The binder covered an exposed strand edge on an acyltransferase from Lactobacillaceae, together with the helices on either side and the loops nearby. It was a minibinder of 72 residues, with a strand at its N-terminus and helices beyond.

Target sequence: MINLGTNGPPTKHDINSVLKTVGSKRQIFWINTRVPRHWQNTTNRLISQTAKKHANVHVVNWYRASKGHAGWFASDRVHVDLTGAIHYTHTLAAEIAKDLN

Starting binder: QIFVIALNPKSPGSKTKQKEILKEFTEIFDKIFDKHNPKSIEDIEKAIKEALKRIAKVVKKYGRDALFAFLQ

Structure prediction before any mutation:
């Protein structure tokens, strides 16, 4: 089961903890969110800002890829269904492939 | 080498527990991507799916506290 942000936006402390634990020698692919919540845009801005500040952080733009695809989400409109999981994995893999080149 | 974050790294109630979960995820991604060294989108998708199967075990161990849980 994929948790697509049912818990609200990360704090700066949460972001910094991830960066410190993972380290700067790894490339981080941070997937943004599409959720029917008032904090969606704040969360996506924080992810984008983090990628701008840290050369090893790359945004995987699920928000854009999933636009107009309600059928990729379960009935709760939060979690992906089977079709959505396929496209989610593809969106991530395409970004990784792009950055490895 | 590669670490994937799906969304929002919510604190699981303690910083020590969150660090343990992140370290386990880091090791999974390191191992899978080092083993397969995938280059094409198709091969990267296979590596991600294998990593997610291992991540599912971590999610089961830590419950809903895991930040990157994929697949049921």
């Amino acid at each position: 089961m994929i948790n697509l942000g049912t818990n609200g936006p990360p704090t700066k402390h949460d972001i910094n903890s991830v960066l410190k634990t993972v380290g700067s020698k790894r490339q981080i692919f941070w997937i943004n969110t599409r959720v029917p919540r008032h904090w969606q845009n704040t969360t996506n801005r924080l992810i984008s800002q983090t990628a701008k500040k840290h050369a090893n952080v790359h945004v995987v733009n699920w928000y854009r890829a999933s636009k107009g695809h309600a059928g990729w989400f379960a009935s709760d409109r939060v979690h992906v269904d089977l079709t959505g999981a396929i496209h989610y994995t593809h969106t991530l893999a395409a970004e990784i492939a792009k950055d490895l080149n | 080498q590669i670490f994937v974050i799906a969304l929002n790294p919510k604190s699981p109630g303690s910083k020590t527990k969150q660090k343990e979960i992140l370290k386990e995820f880091t090791e999974i991604f390191d191992k899978i991507f080092d083993k397969h060294n995938p280059k094409s989108i198709e091969d990267i998708e296979k590596a991600i799916k294998e990593a997610l199967k291992r991540i599912a075990k971590v999610v089961k161990k830590y419950g809903r506290d895991a930040l990157f849980a994929f697949l049921q």

All structures and effects described here were computed from models of the interface, and none was measured. Each trial mutated the best binder so far, called the current lead.

The first trial put aspartate in place of both Asn8 and Ala69, and the binder was predicted to stick less tightly. Asn8, in a loop, had rested against target Pro10, whereas the aspartate hydrogen-bonded to target Asn7. Asp69, in the third helix, met target His79. These contacts may not have repaid the cost of partly stripping water from the new charges.

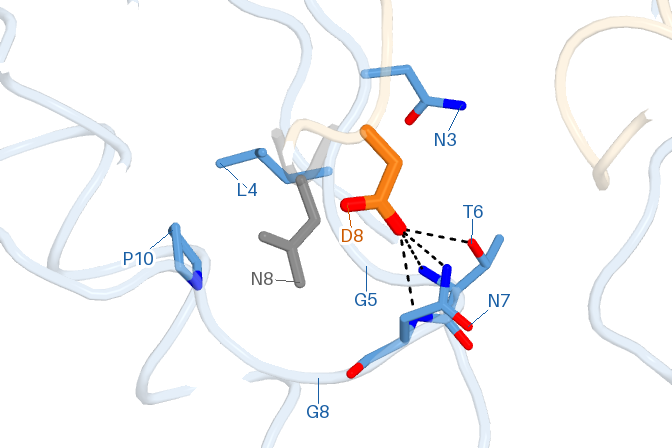
Aspartate in place of Asn8 near target Asn7, Gly8 and Pro10, with the old side chain gray, the new one orange and the target blue. In every panel, a dashed line is a polar contact in that particular model; the description keeps to bonds found in a majority of the models.

With alanine in place of Gln18, in the first helix, the modelled grip was looser. Neither side chain touched the target steadily, so direct contacts did not explain the result. Packing was lost elsewhere, including that of binder Pro9 on target Pro10.

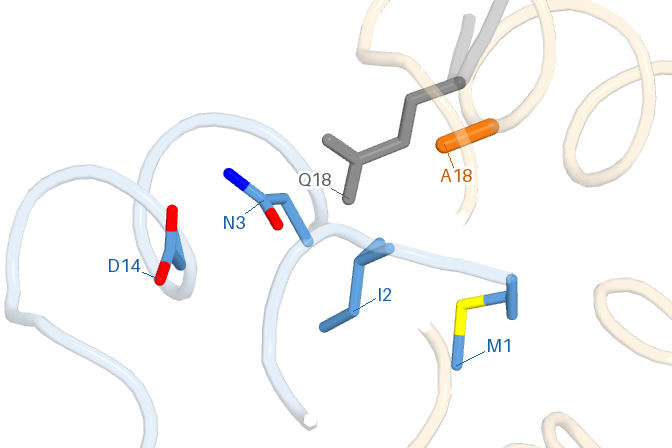
Alanine in place of Gln18, with target Ile2, Asn3 and Asp14.

Against the current lead, glutamate in place of Lys10 was predicted to bind worse. The loop lysine had lain along target Asn7 and Gly8 and hydrogen-bonded to the Asn7 backbone. Glutamate, shorter and unable to donate to a carbonyl, only grazed Asn7, and the binder shifted.

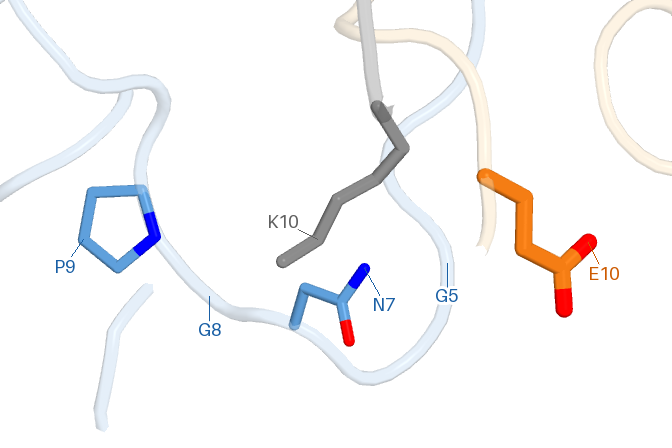
Glutamate in place of Lys10, with target Asn7, Gly8 and Pro9.

Methionine in place of Ile44, with isoleucine in place of Ala69, appeared to leave computed affinity lower. In the second helix, Met44 kept the contacts with target Ala93, Ile96 and Ala97, while Ile69 found no steady partner. Flexible methionine may have filled that nonpolar patch less snugly, though either mutation could have been responsible.

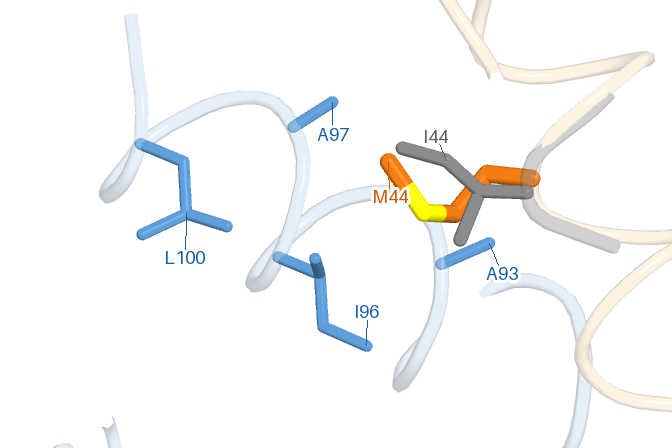
Methionine in place of Ile44, with target Ala93, Ile96 and Ala97.

Tryptophan in place of Phe3, again with methionine in place of Ile44, performed far worse than the current lead in prediction. The binder could no longer be placed reliably. Phe3 had paired its backbone with target Gln27 and Phe29 and leaned on Val22. A larger ring may have crowded this strand pairing, but tryptophan was never tried alone.

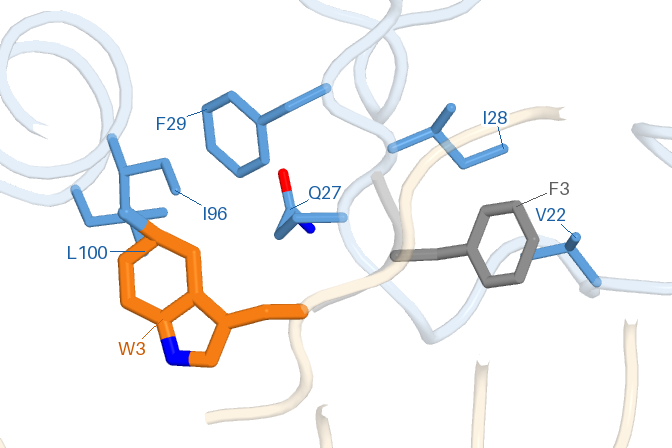
Tryptophan in place of Phe3, with target Val22, Gln27 and Phe29.

Put simply, arginine in place of Asp30 and tryptophan in place of Lys39 were expected to make the binder stick far less tightly. No trustworthy binding position emerged. Asp30, in the first helix, had formed a salt bridge with target Arg26, which a second arginine would tend to repel. The loop residue Lys39 had only brushed target Ala97, and the effect of added bulk there was unresolved.

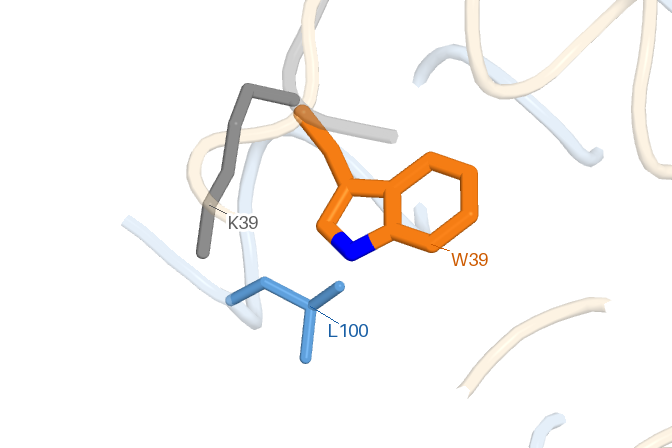
Tryptophan in place of Lys39, with target Leu100.

With threonine in place of Lys23 and valine in place of Phe70, the predicted grip was about as tight as before. Position 23, in the first helix, hardly touched target Thr21 either way. Valine gave up Phe70's packing on target Ile2 and Tyr88 and its backbone bond to Met1, suggesting that the binder's tail contributed little. The starting design remained the current lead.

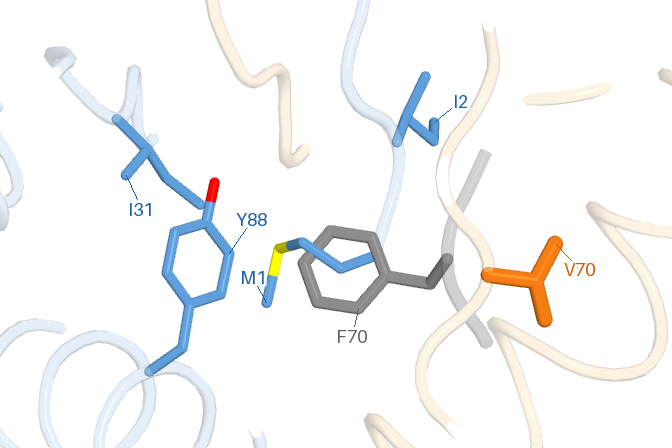
Valine in place of Phe70, with target Met1, Ile2 and Tyr88.

Arginine in place of Asn8 bound worse than the current lead in the model. It hydrogen-bonded to the backbone of target Asn7 and Gly8 and reached Trp39, but binder positions 8 and 9 both lost target Pro10. As with aspartate, a charged residue here may have gained hydrogen bonds at the expense of the loop's fit.

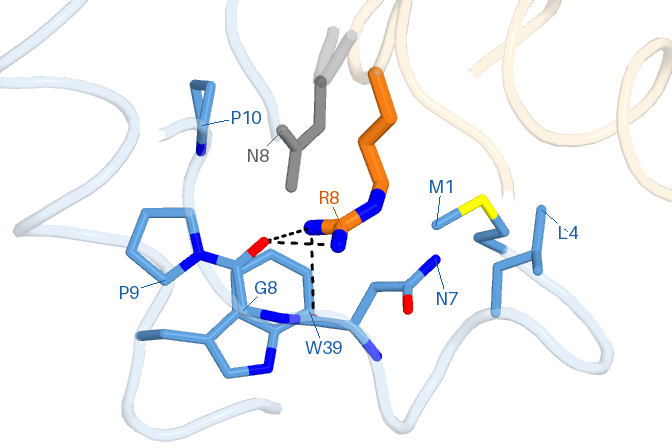
Arginine in place of Asn8, with target Asn7, Gly8, Pro10 and Trp39.

Arginine in place of Pro9, with glycine in place of Pro38, seemed to leave predicted affinity higher. Pro9 had nestled among target Pro10, Asp14, Val18 and Trp30. Arginine instead hydrogen-bonded to target Asn3 and lay against Leu4 and Trp39, whose aromatic ring is a natural partner for a guanidinium group. Position 38, also in a loop, merely lost a glancing contact with target Leu100. Removing either proline may also have let the backbone settle differently. Both mutations were kept in the current lead.

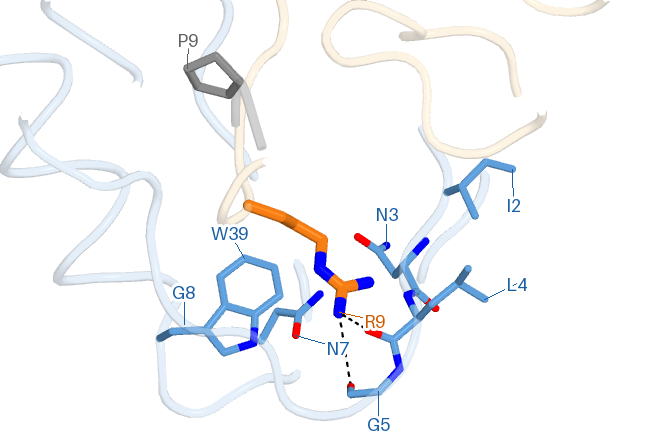
Arginine in place of Pro9, with target Asn3, Leu4 and Trp39, the earlier binder laid onto the variant's pose.

Valine in place of Ile5 performed worse than the current lead in the calculations. The strand kept its backbone bonds to target Phe29 and Ile31 and its contact with Trp30, but no longer reached Val18. One carbon fewer probably left this hydrophobic site underfilled.

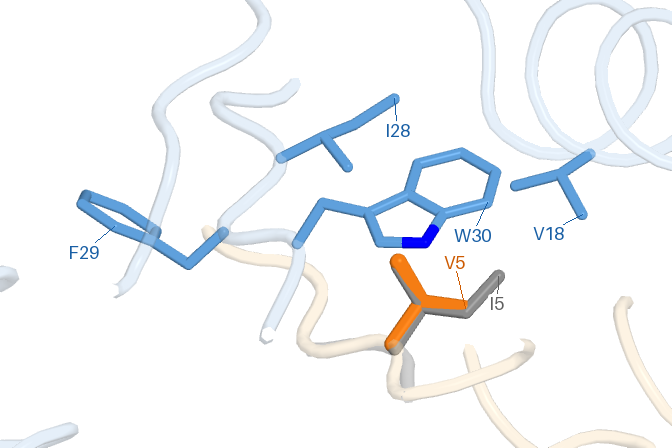
Valine in place of Ile5, with target Val18, Phe29 and Trp30.

Glycine in place of Gln1 and asparagine in place of Ala6 made the modelled binder stick more tightly. Gly1 kept the backbone bond to target Gln27 while shedding contact with Arg26. Asn6, just past the strand, still rested on target Ile31 and added a hydrogen bond to Tyr88. That bond was a plausible source of the gain, although the mutations were not separated. Both joined the current lead.

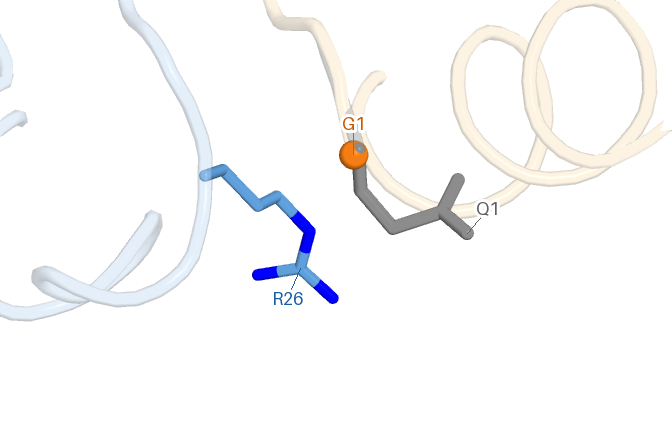
Glycine in place of Gln1, with target Arg26.

With aspartate in place of Asn8 and leucine in place of Phe68, the computed grip was far looser. The binder adopted a different pose, in which position 8 left target Thr33 and scarcely touched Lys25. Charge there had again accompanied a setback. Position 68, in the third helix, had no steady target contact before or after, though its ring might have supported the binder's own fold.

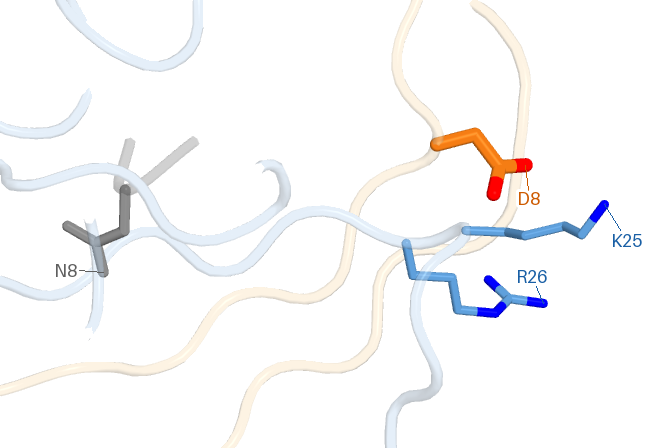
Aspartate in place of Asn8, with target Lys25 and Arg26, the earlier binder laid onto the variant's pose.

Relative to the current lead, serine in place of Asp30 with glycine in place of Ile41 was predicted to bind far worse. The model found no dependable placement. Serine could not sustain the salt bridge to target Arg26. Glycine removed the side chain that had covered target His90 and Ala94, and may have weakened the second helix too.

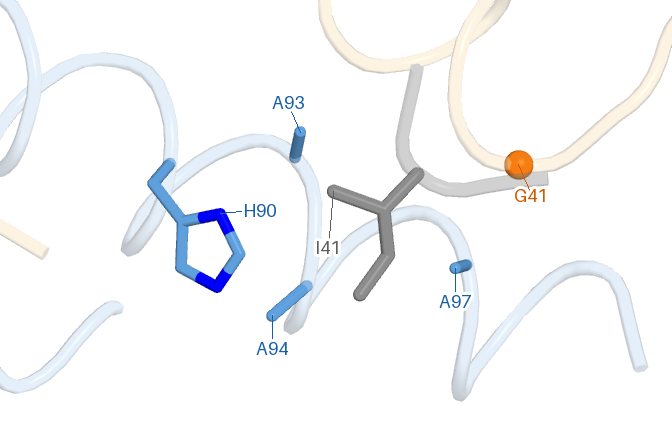
Glycine in place of Ile41, with target His90 and Ala94, the variant laid onto the earlier design's pose.

Asparagine in place of Gly1 appeared to lower the expected affinity. The backbone bond to target Gln27 persisted, and the contacts offered no explanation. Since glutamine had also belonged to a lower-ranked design, this terminus may have been best without a side chain.

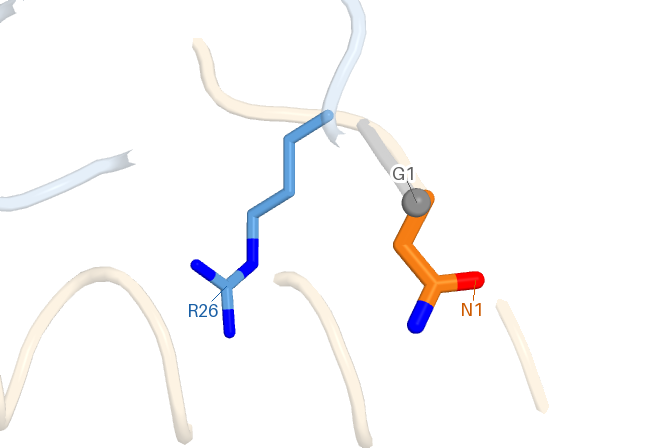
Asparagine in place of Gly1, with target Arg26.

Phenylalanine in place of Leu52 outperformed the current lead in prediction. From the second helix, leucine had made no steady target contact, but the longer ring reached target Leu92, and binder Lys49 regained target Thr89. The ring probably extended the hydrophobic contact between the helices. This variant became the current lead.

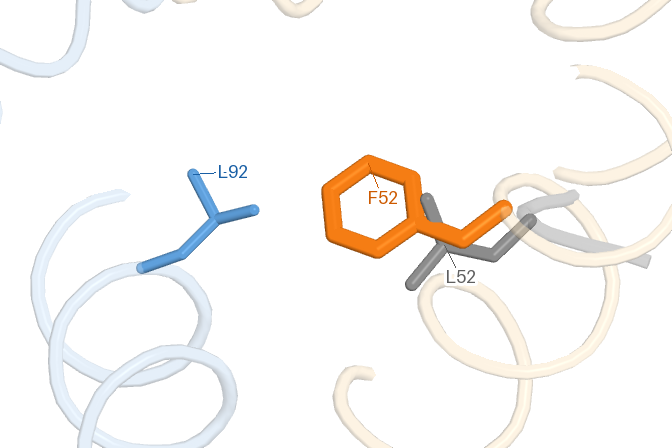
Phenylalanine in place of Leu52, with target Leu92.

Leucine in place of Ile48, with valine in place of Phe70, was predicted to make the binder stick less tightly. Leu48 still met target Thr89, Leu92, Ala93 and Ile96, but neighbouring Lys49 lost its contact. Position 70 had no steady partner either way. Because Val70 had been tolerated in an earlier pairing, suspicion fell on leucine's different branching, though this remained an inference.

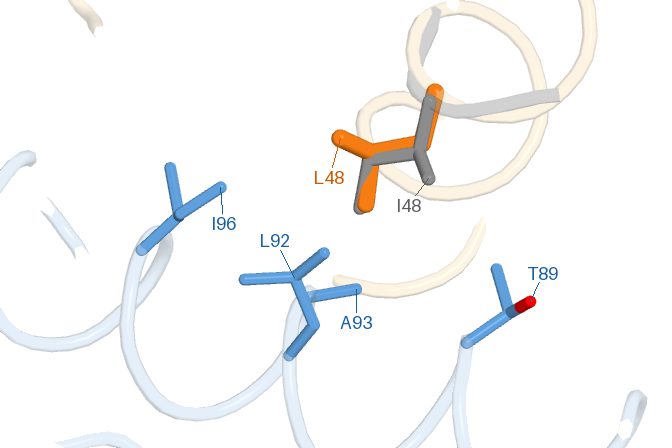
Leucine in place of Ile48, with target Thr89, Leu92, Ala93 and Ile96.

The best design therefore carried Gly1, Asn6, Arg9, Gly38 and Phe52. It had a confidently modelled interface and was predicted to bind far better than the starting design.

Final binder: GIFVINLNRKSPGSKTKQKEILKEFTEIFDKIFDKHNGKSIEDIEKAIKEAFKRIAKVVKKYGRDALFAFLQ

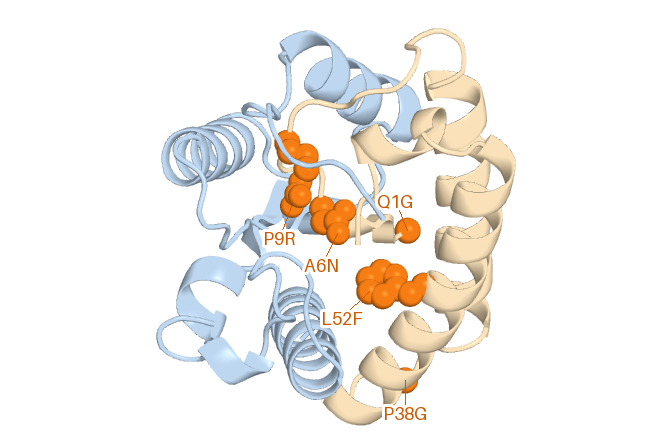
The final complex, with the target pale blue, the binder pale orange and the side chains that differ from the start as orange spheres.

The predictions favored a binder strand paired with target Gln27, Phe29 and Ile31, with Phe3 against target Val22 and Ile5 long enough to reach target Val18. They also favored a hydrophobic helix face, formed by binder Ile41, Ile44, Ile48 and Phe52, over the target helix from Thr89 to Ala97. Around this core, the preferred design offered an amide at position 6 to target Tyr88, arginine at 9 to target Trp39, lysine at 10 to the target loop at Gly8, and an acid at 30 to target Arg26. It also kept glycine at 1 and glutamine at 18.

The models argued against shortening Ile5, a positive charge at 8 and a negative one at 10. Less certainly, since these mutations came in pairs, they disfavored an acid at 8, enlarging Phe3, replacing the helix isoleucines and giving up the salt bridge at 30.